# Substitutions in a minibinder against CheW

The target was the chemotaxis protein CheW from Spirochaetota.

Target sequence: MSDNQGATSRYLSFVLGESVYAIPVGKVEVVLEMQAITRVPNAKPIVCGVINHRGSVVPVIDLAVSFSGSGQQNLAVAALIVLQLECDGELASFAMLADGVREVIDLDASVIEAIPDLGTRPSAGQAGNEKFVQAIAHVSDGFVIIVDMDAVYREAAA

Starting minibinder: MDEELRRDLLDVFKVYYGKDNERMYEKAREIVVERYGIEDEEEIKRIIEEAKEEFEERLYFRRRR

Predicted starting complex, target first:
């Protein structure tokens, strides 16, 4: 039985609201327990504040605000997923707020598909989260939304 | 140690270290034994501790030294 290493990638799955999301685990620096988030005046809507991580100020992104508008409610299980991306030749860090972190999963390309095209007439107001969704993966107990981390970073940094 | 095995273990530590250490060790052992077929208990423990020490060095000392 051959190994499909080239067709399988590892993701970190996590929960926001009623949905399960995934990001490439290679982008993850560490998952932290919830800590106090310092609010920042005039920040972008998805930026709920900042934390101090290893002596650096790291913005905290809450995608649930974009999806539901109610924000995070269950701090006892909440986590901060610290990510690193390269921006303009420099390494940039930000944290994503999650209601809960699940596990590292392997996703075969065969279970990943583009977002279904339902009613393509001017649907700009359909969902703000479409600009942050790269794909959907079908797993044994439902589906997992693969996040476009570059789009999230660009929205937060703009 | 196999570079792929090391990477798999570090990915586990990224998720569970400090938050659920019991599950961290459970998942790490599962990788070493079931995915890589290593059966010697002393070797399993050594592999996991070596990877954990590497993760801790990256986490606590990478930017502060």
């Amino acid at each position: 039985m051959s190994d499909n290493q080239g067709a399988t990638s590892r993701y970190l799955s996590f929960v926001l609201g009623e949905s399960v999301y995934a990001i490439p685990v290679g982008k993850v620096e560490v998952v932290l327990e919830m800590q106090a988030i310092t609010r920042v005046p005039n920040a972008k809507p998805i930026v709920c504040g900042v934390i101090n991580h290893r002596g650096s100020v790291v913005p905290v992104i809450d995608l649930a605000v974009s999806f539901s508008g109610s924000g995070q409610q269950n701090l006892a299980v909440a986590a901060l997923i610290v990510l690193q991306l390269e921006c303009d030749g420099e390494l940039a860090s930000f944290a994503m707020l999650a209601d809960g972190v699940r596990e590292v999963i392997d996703l075969d390309a065969s279970v990943i598909e583009a977002i279904p095209d339902l009613g393509t007439r001017p649907s700009a107001g359909q969902a703000g989260n479409e600009k942050f969704v790269q794909a959907i993966a079908h797993v044994s107990d439902g589906f997992v939304i693969i996040v476009d981390m570059d789009a999230v970073y660009r929205e937060a940094a703009a | 140690m196999d570079e792929e095995l090391r990477r798999d273990l570090l990915d586990v530590f990224k998720v569970y270290y400090g938050k659920d250490n019991e599950r961290m060790y459970e998942k790490a052992r599962e990788i070493v034994v079931e995915r890589y077929g290593i059966e010697d208990e002393e070797e399993i423990k050594r592999i996991i501790e070596e990877a954990k020490e590497e993760f801790e060095e990256r986490l606590y000392f990478r930017r502060r030294r």

The structures and outcomes that follow came from a computer model and, though plausible, have not been checked by experiment.

## K19R

K19R, in the binder's first helix, came out far ahead in the prediction. Lysine had rested against the target's Val31 and Glu33, and arginine also reached Leu32. Covering more of this strand may have outweighed two losses, binder Val15's contact with target Val104 and binder Arg23's salt bridge to target Glu103. This became the working design.

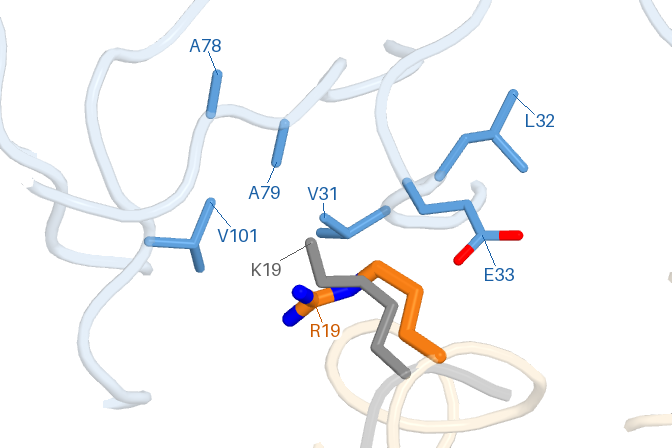
K19R beside target Val31, Leu32 and Glu33, with the old side chain gray, the new one orange and target residues blue. In every panel, a dashed line is a polar contact in that particular model; some don't hold up in repeat predictions, and the text doesn't count them.

## D8E, D11E and L59Y

Together, D8E, D11E and L59Y were predicted to be very damaging and were dropped. In the first helix, position 8 lost its salt bridge to target Arg10, while Glu11 kept its own. In the third helix, Tyr59 still touched target Val30 and Arg54 but lacked leucine's backbone hydrogen bond to Arg54.

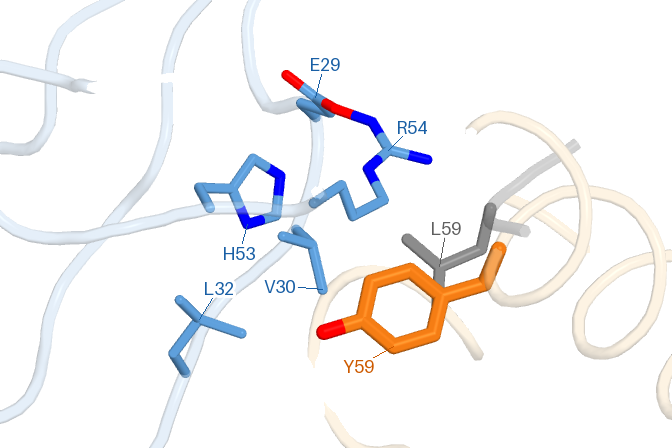
L59Y near target Val30 and Arg54.

## R7E, D8E and G18F

The first-helix substitutions R7E, D8E and G18F were expected to help, and all three entered the working design. Where glycine had made no steady contact, Phe18 lay against target Val30 and Leu32, a natural hydrophobic match. Glu7 removed a positive charge near target Arg10, and Glu8 touched that arginine without aspartate's salt bridge. Either the added nonpolar contact or the reduced repulsion could explain the gain.

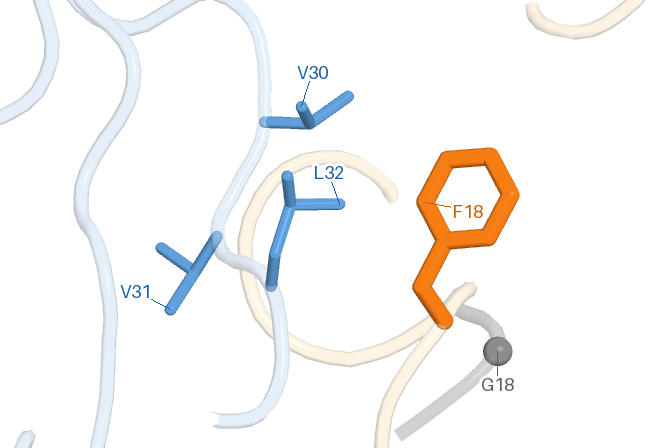
G18F beside target Val30, Val31 and Leu32.

## K14Y, Y16Q and L59Q

The design with K14Y, Y16Q and L59Q fell far behind in the prediction, and the model could not place it reliably. Binder Lys14 had hydrogen-bonded to the backbone of target Val25 and Val28, which tyrosine would struggle to reproduce. That was a plausible cause, although binder Tyr16 and Leu59 had also touched the target.

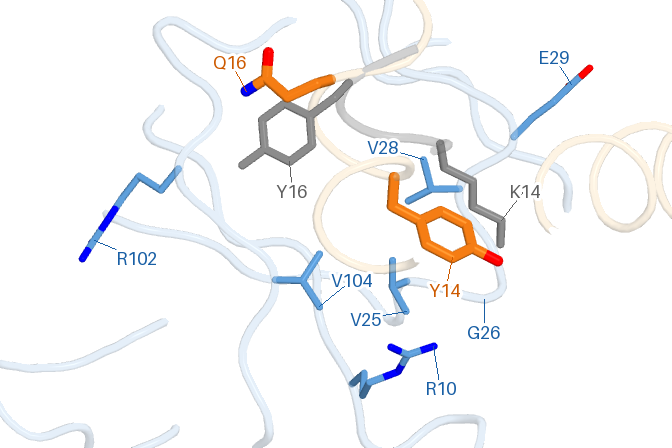
K14Y and Y16Q with target Val25, Val28 and Arg102.

## D11M, R35K and L59W

Combining D11M, R35K and L59W was expected to hurt badly. Met11 could not keep aspartate's salt bridge to target Arg10. In the second helix, Lys35 lost arginine's bridge to target Asp106 and sat near the like-charged Arg10. Binder Lys14 also lost part of its hold. Trp59 spread over target Glu29, Val30, His53 and Arg54, apparently without compensating.

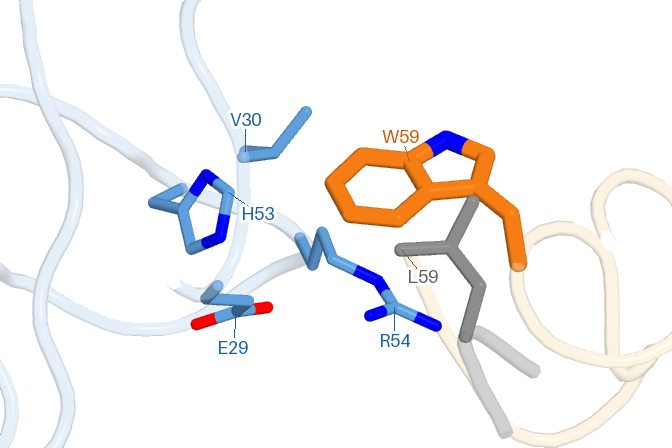
L59W among target Glu29, Val30, His53 and Arg54.

## D11E, R62V and R64K

D11E with R62V and R64K was predicted to be highly damaging, leaving the binder's position uncertain. Binder Asp11 had paired with target Arg10, and binder Arg62, in the third helix, with target Glu29. Binder Arg64 had no steady partner. Valine could form no salt bridge, and the longer Glu11 may have fitted poorly.

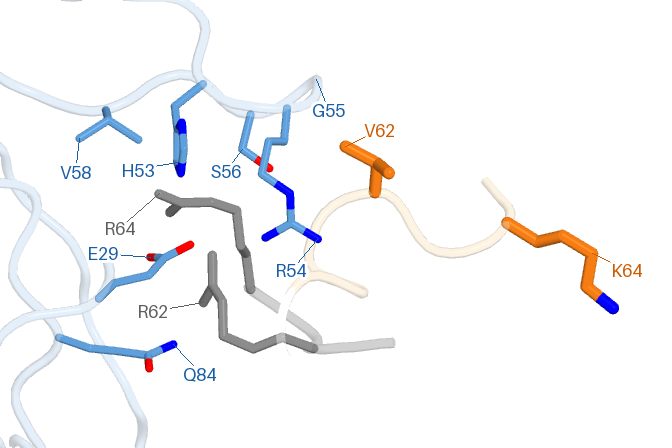
R62V and R64K near target Glu29 and Arg54, with the variant laid onto the earlier design's pose.

## K27P and L59I

The pair K27P and L59I came out behind in the prediction. Proline removed binder Lys27's salt bridge to target Glu103 and may have strained the second helix. Ile59 kept the backbone hydrogen bond to target Arg54 and added contacts with Glu29 and Val30, making proline the likelier culprit.

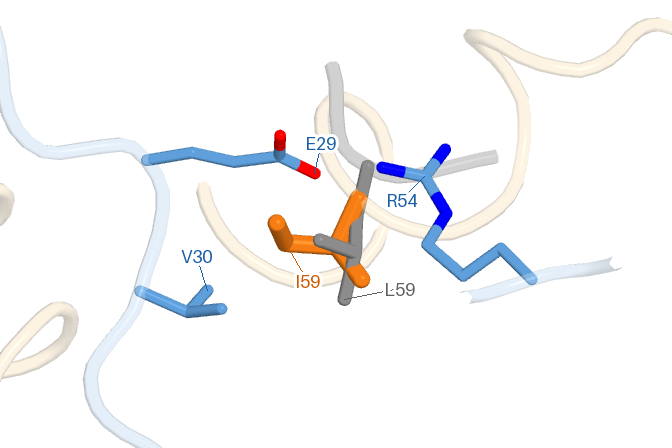
L59I beside target Glu29, Val30 and Arg54.

## D11A, R19I and F55K

A design carrying D11A, R19I and F55K was expected to hurt considerably. Ala11 touched target Val25 and Val104 but gave up the salt bridge to Arg10, perhaps the main cost. Ile19 kept arginine's contacts and added target Val101. In the third helix, Phe55 had grazed target Glu29 and Val30, while Lys55 grazed only Glu29.

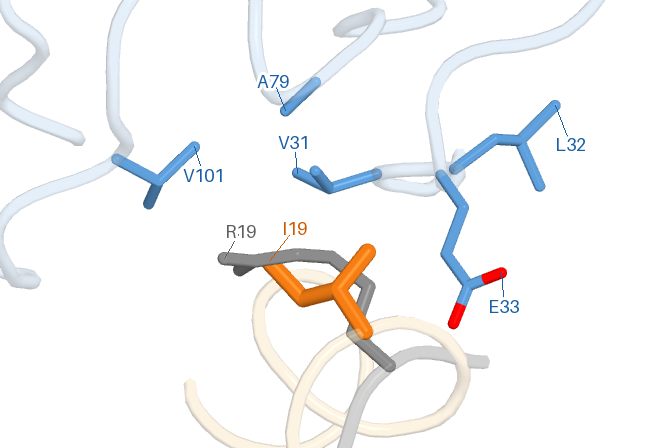
R19I with target Val31, Leu32, Glu33 and Val101.

## E8A, D11N and K14Y

The prediction put E8A, D11N and K14Y far behind, with no dependable placement on the target. Binder Glu8 and Asp11 had both met target Arg10, and their replacements were uncharged. Tyrosine also displaced the binder lysine that had bonded to the target's backbone, so several anchors were disturbed at once.

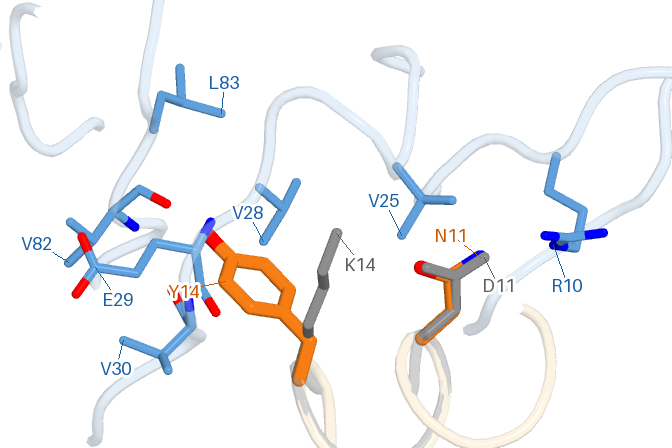
K14Y and D11N near target Arg10, Val25 and Val28, with the variant laid onto the earlier design's pose.

## D11S and R62Q

D11S and R62Q were predicted to be severely damaging. Ser11 lost the salt bridge to target Arg10, and Gln62 traded the bridge to target Glu29 for a hydrogen bond to Gln84. The binder shifted, separating its Val15, Lys27 and Leu59 from target Leu12, Glu103 and Arg54, respectively.

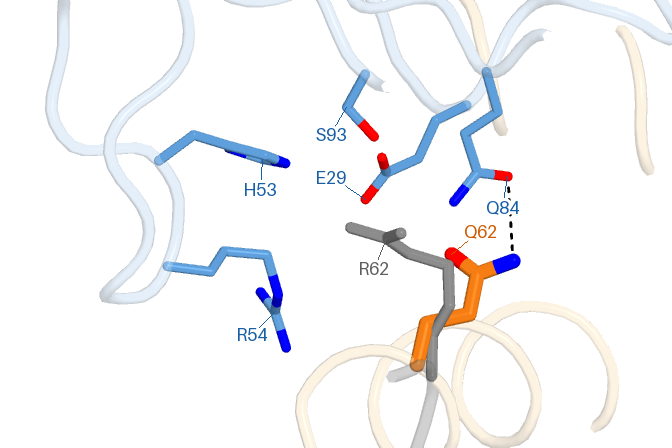
R62Q near target Glu29, Arg54 and Gln84.

## E8D, R35A and R63P

The combination of E8D, R35A and R63P was expected to hurt greatly, and the model found no convincing arrangement. Binder Glu8 had touched target Arg10, but aspartate had served there before. More suspect were Ala35, which could not bridge to target Asp106, and Pro63, which replaced an arginine without steady contacts but could distort the third helix.

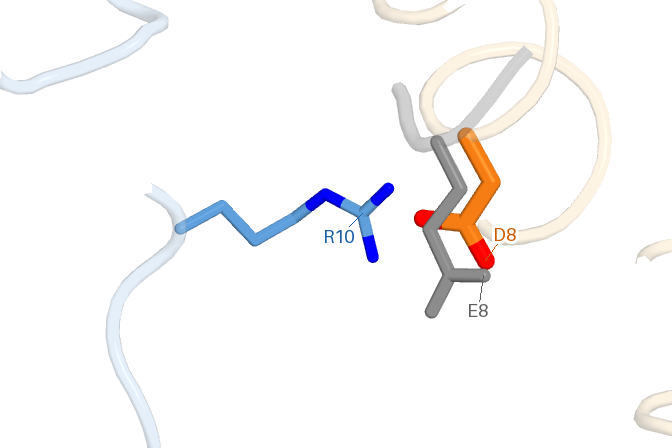
E8D beside target Arg10.

## R62K and R64N

R62K and R64N were predicted to be tolerated, with no clear gain, so the working design stayed. Lys62 only brushed target Gln84, giving up both the salt bridge to Glu29 and the unfavorable proximity to Arg54. Position 64 remained without steady contacts. The bridge thus seemed dispensable, pointing to position 11 in the earlier losses involving position 62.

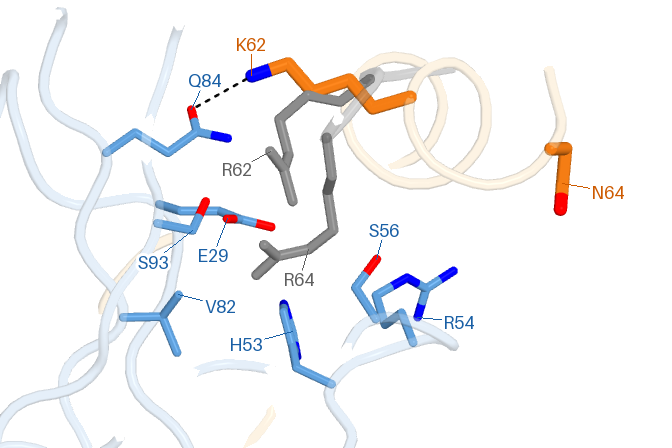
R62K and R64N near target Glu29, Arg54 and Gln84.

## V15T and F55Y

With V15T and F55Y, the design came out far behind in the prediction and could not be positioned with confidence. Each substitution added a hydroxyl group. Binder Val15 had rested on target Leu12, a nonpolar neighbor that may suit threonine poorly, whereas binder Phe55 had only skimmed target Glu29 and Val30.

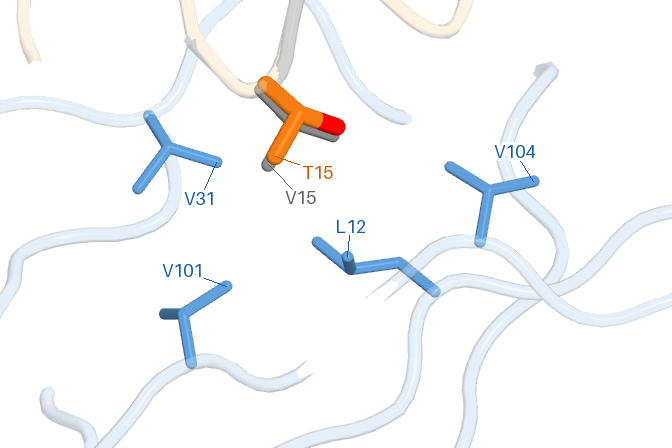
V15T near target Leu12, Val31, Val101 and Val104, with the variant laid onto the earlier design's pose.

## E39T

E39T, in a binder loop, was expected to make little difference and was not kept. Neither side chain made steady contact with the target. Elsewhere, binder Arg63 approached the like-charged target Arg54 at no evident cost.

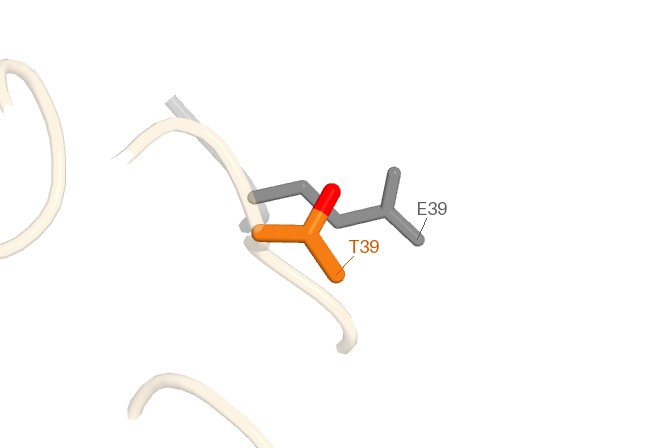
E39T, with no target residue close enough to be drawn.

## R19E, R63H and R64H

Introducing R19E, R63H and R64H was predicted to be damaging. Glu19 kept only target Val31, losing Leu32 and Glu33, possibly through repulsion from the latter. His63 gained a hydrogen bond to the backbone of target Arg54, seemingly too little to compensate, and His64 found no steady partner.

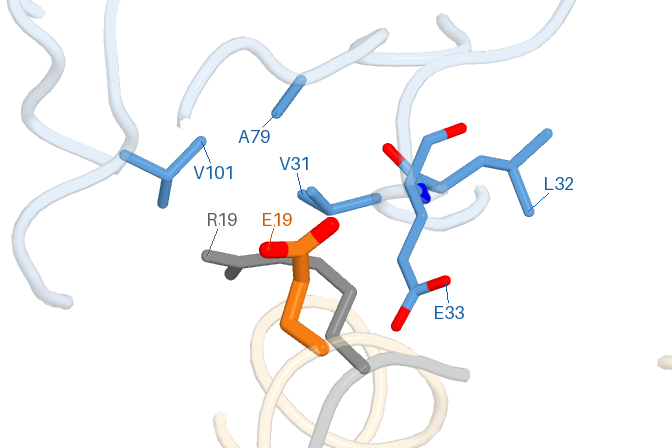
R19E beside target Val31, Leu32 and Glu33.

## R19K, K27G and R63K

R19K, K27G and R63K together trailed the working design in the prediction. Lys19 touched target Val31, Glu33 and Ala79 but again missed Leu32. Gly27 gave up the salt bridge to target Glu103 and may have loosened its helix. Position 63 still had no steady contact, while binder Leu59 gained one with target Val30.

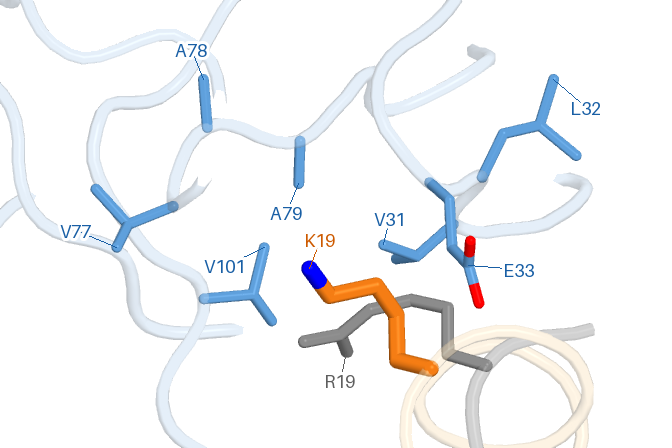
R19K with target Val31, Leu32, Glu33 and Ala79.

## Y16F and R19V

Y16F and R19V were predicted to be advantageous, and both joined the working design. Val19 kept arginine's contacts with target Val31, Leu32 and Glu33, suggesting that coverage mattered more than positive charge. Phe16 lightly touched target Val101 as well as tyrosine's neighbors, Arg102 and Glu103. Binder Val15 gained target Val101 and Val104, and binder Arg23 hydrogen-bonded to the backbone of target Arg102. The pair may have let the first helix sit more snugly.

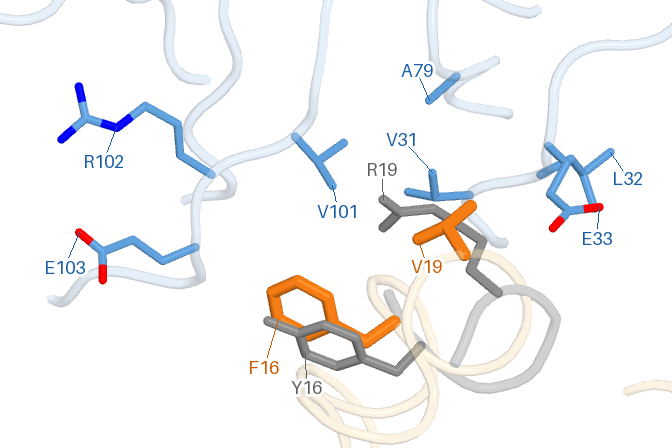
R19V and Y16F near target Val31, Leu32, Glu33, Val101 and Arg102.

## N21P and R62K

N21P with R62K came out about level in the prediction and was not adopted. Position 21, in the second helix, made no steady target contact as either residue. Binder Arg62 by now had none either, and Lys62's new hydrogen bond to target Gln84 brought no clear benefit.

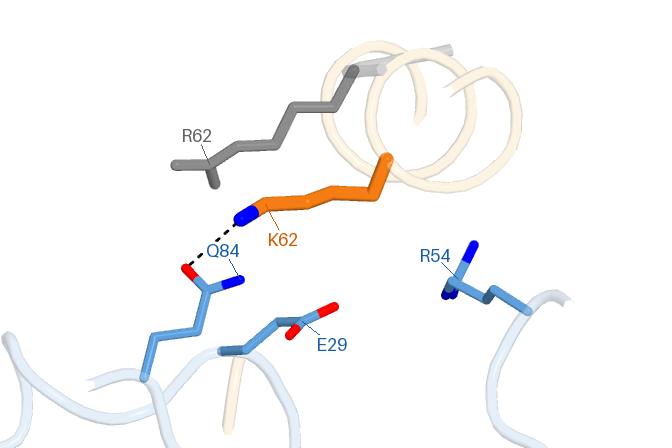
R62K near target Glu29, Arg54 and Gln84.

## What the predictions favor against CheW

The best design carried R7E, D8E, Y16F, G18F and K19V. It came out far ahead of the start in the prediction, with a confidently modelled interface.

Final sequence: MDEELREELLDVFKVFYFVDNERMYEKAREIVVERYGIEDEEEIKRIIEEAKEEFEERLYFRRRR

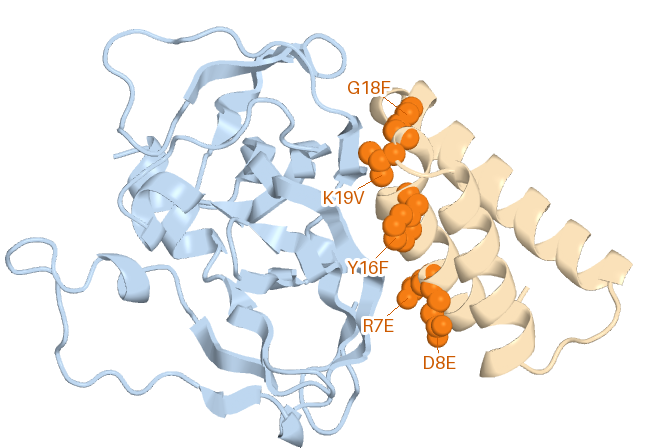
The final complex, with the target pale blue, the binder pale orange and side chains that differ from the start as orange spheres.

The predictions favored a first helix with a nonpolar face: binder Val15 against target Leu12, Val101 and Val104, Phe18 against target Val30 and Leu32, and at position 19 a side chain that reached target Leu32, as valine and arginine did.

Polar anchors surrounded this patch. Binder Asp11 paired with target Arg10, and binder Lys14 bonded to the target's backbone at Val25 and Val28. Every design that replaced either fell far behind, even with glutamate at 11, though neither was changed alone. With the same caveat, the predictions favored keeping binder Lys27 and Arg35 opposite target Glu103 and Asp106, and binder Leu59 beside target Arg54. Binder positions 21, 39, 62 and 64 appeared more forgiving.

The features to avoid, on this evidence, were extra positive charge near target Arg10, a polar side chain at binder position 15, glutamate or lysine at 19, and proline or glycine at 27.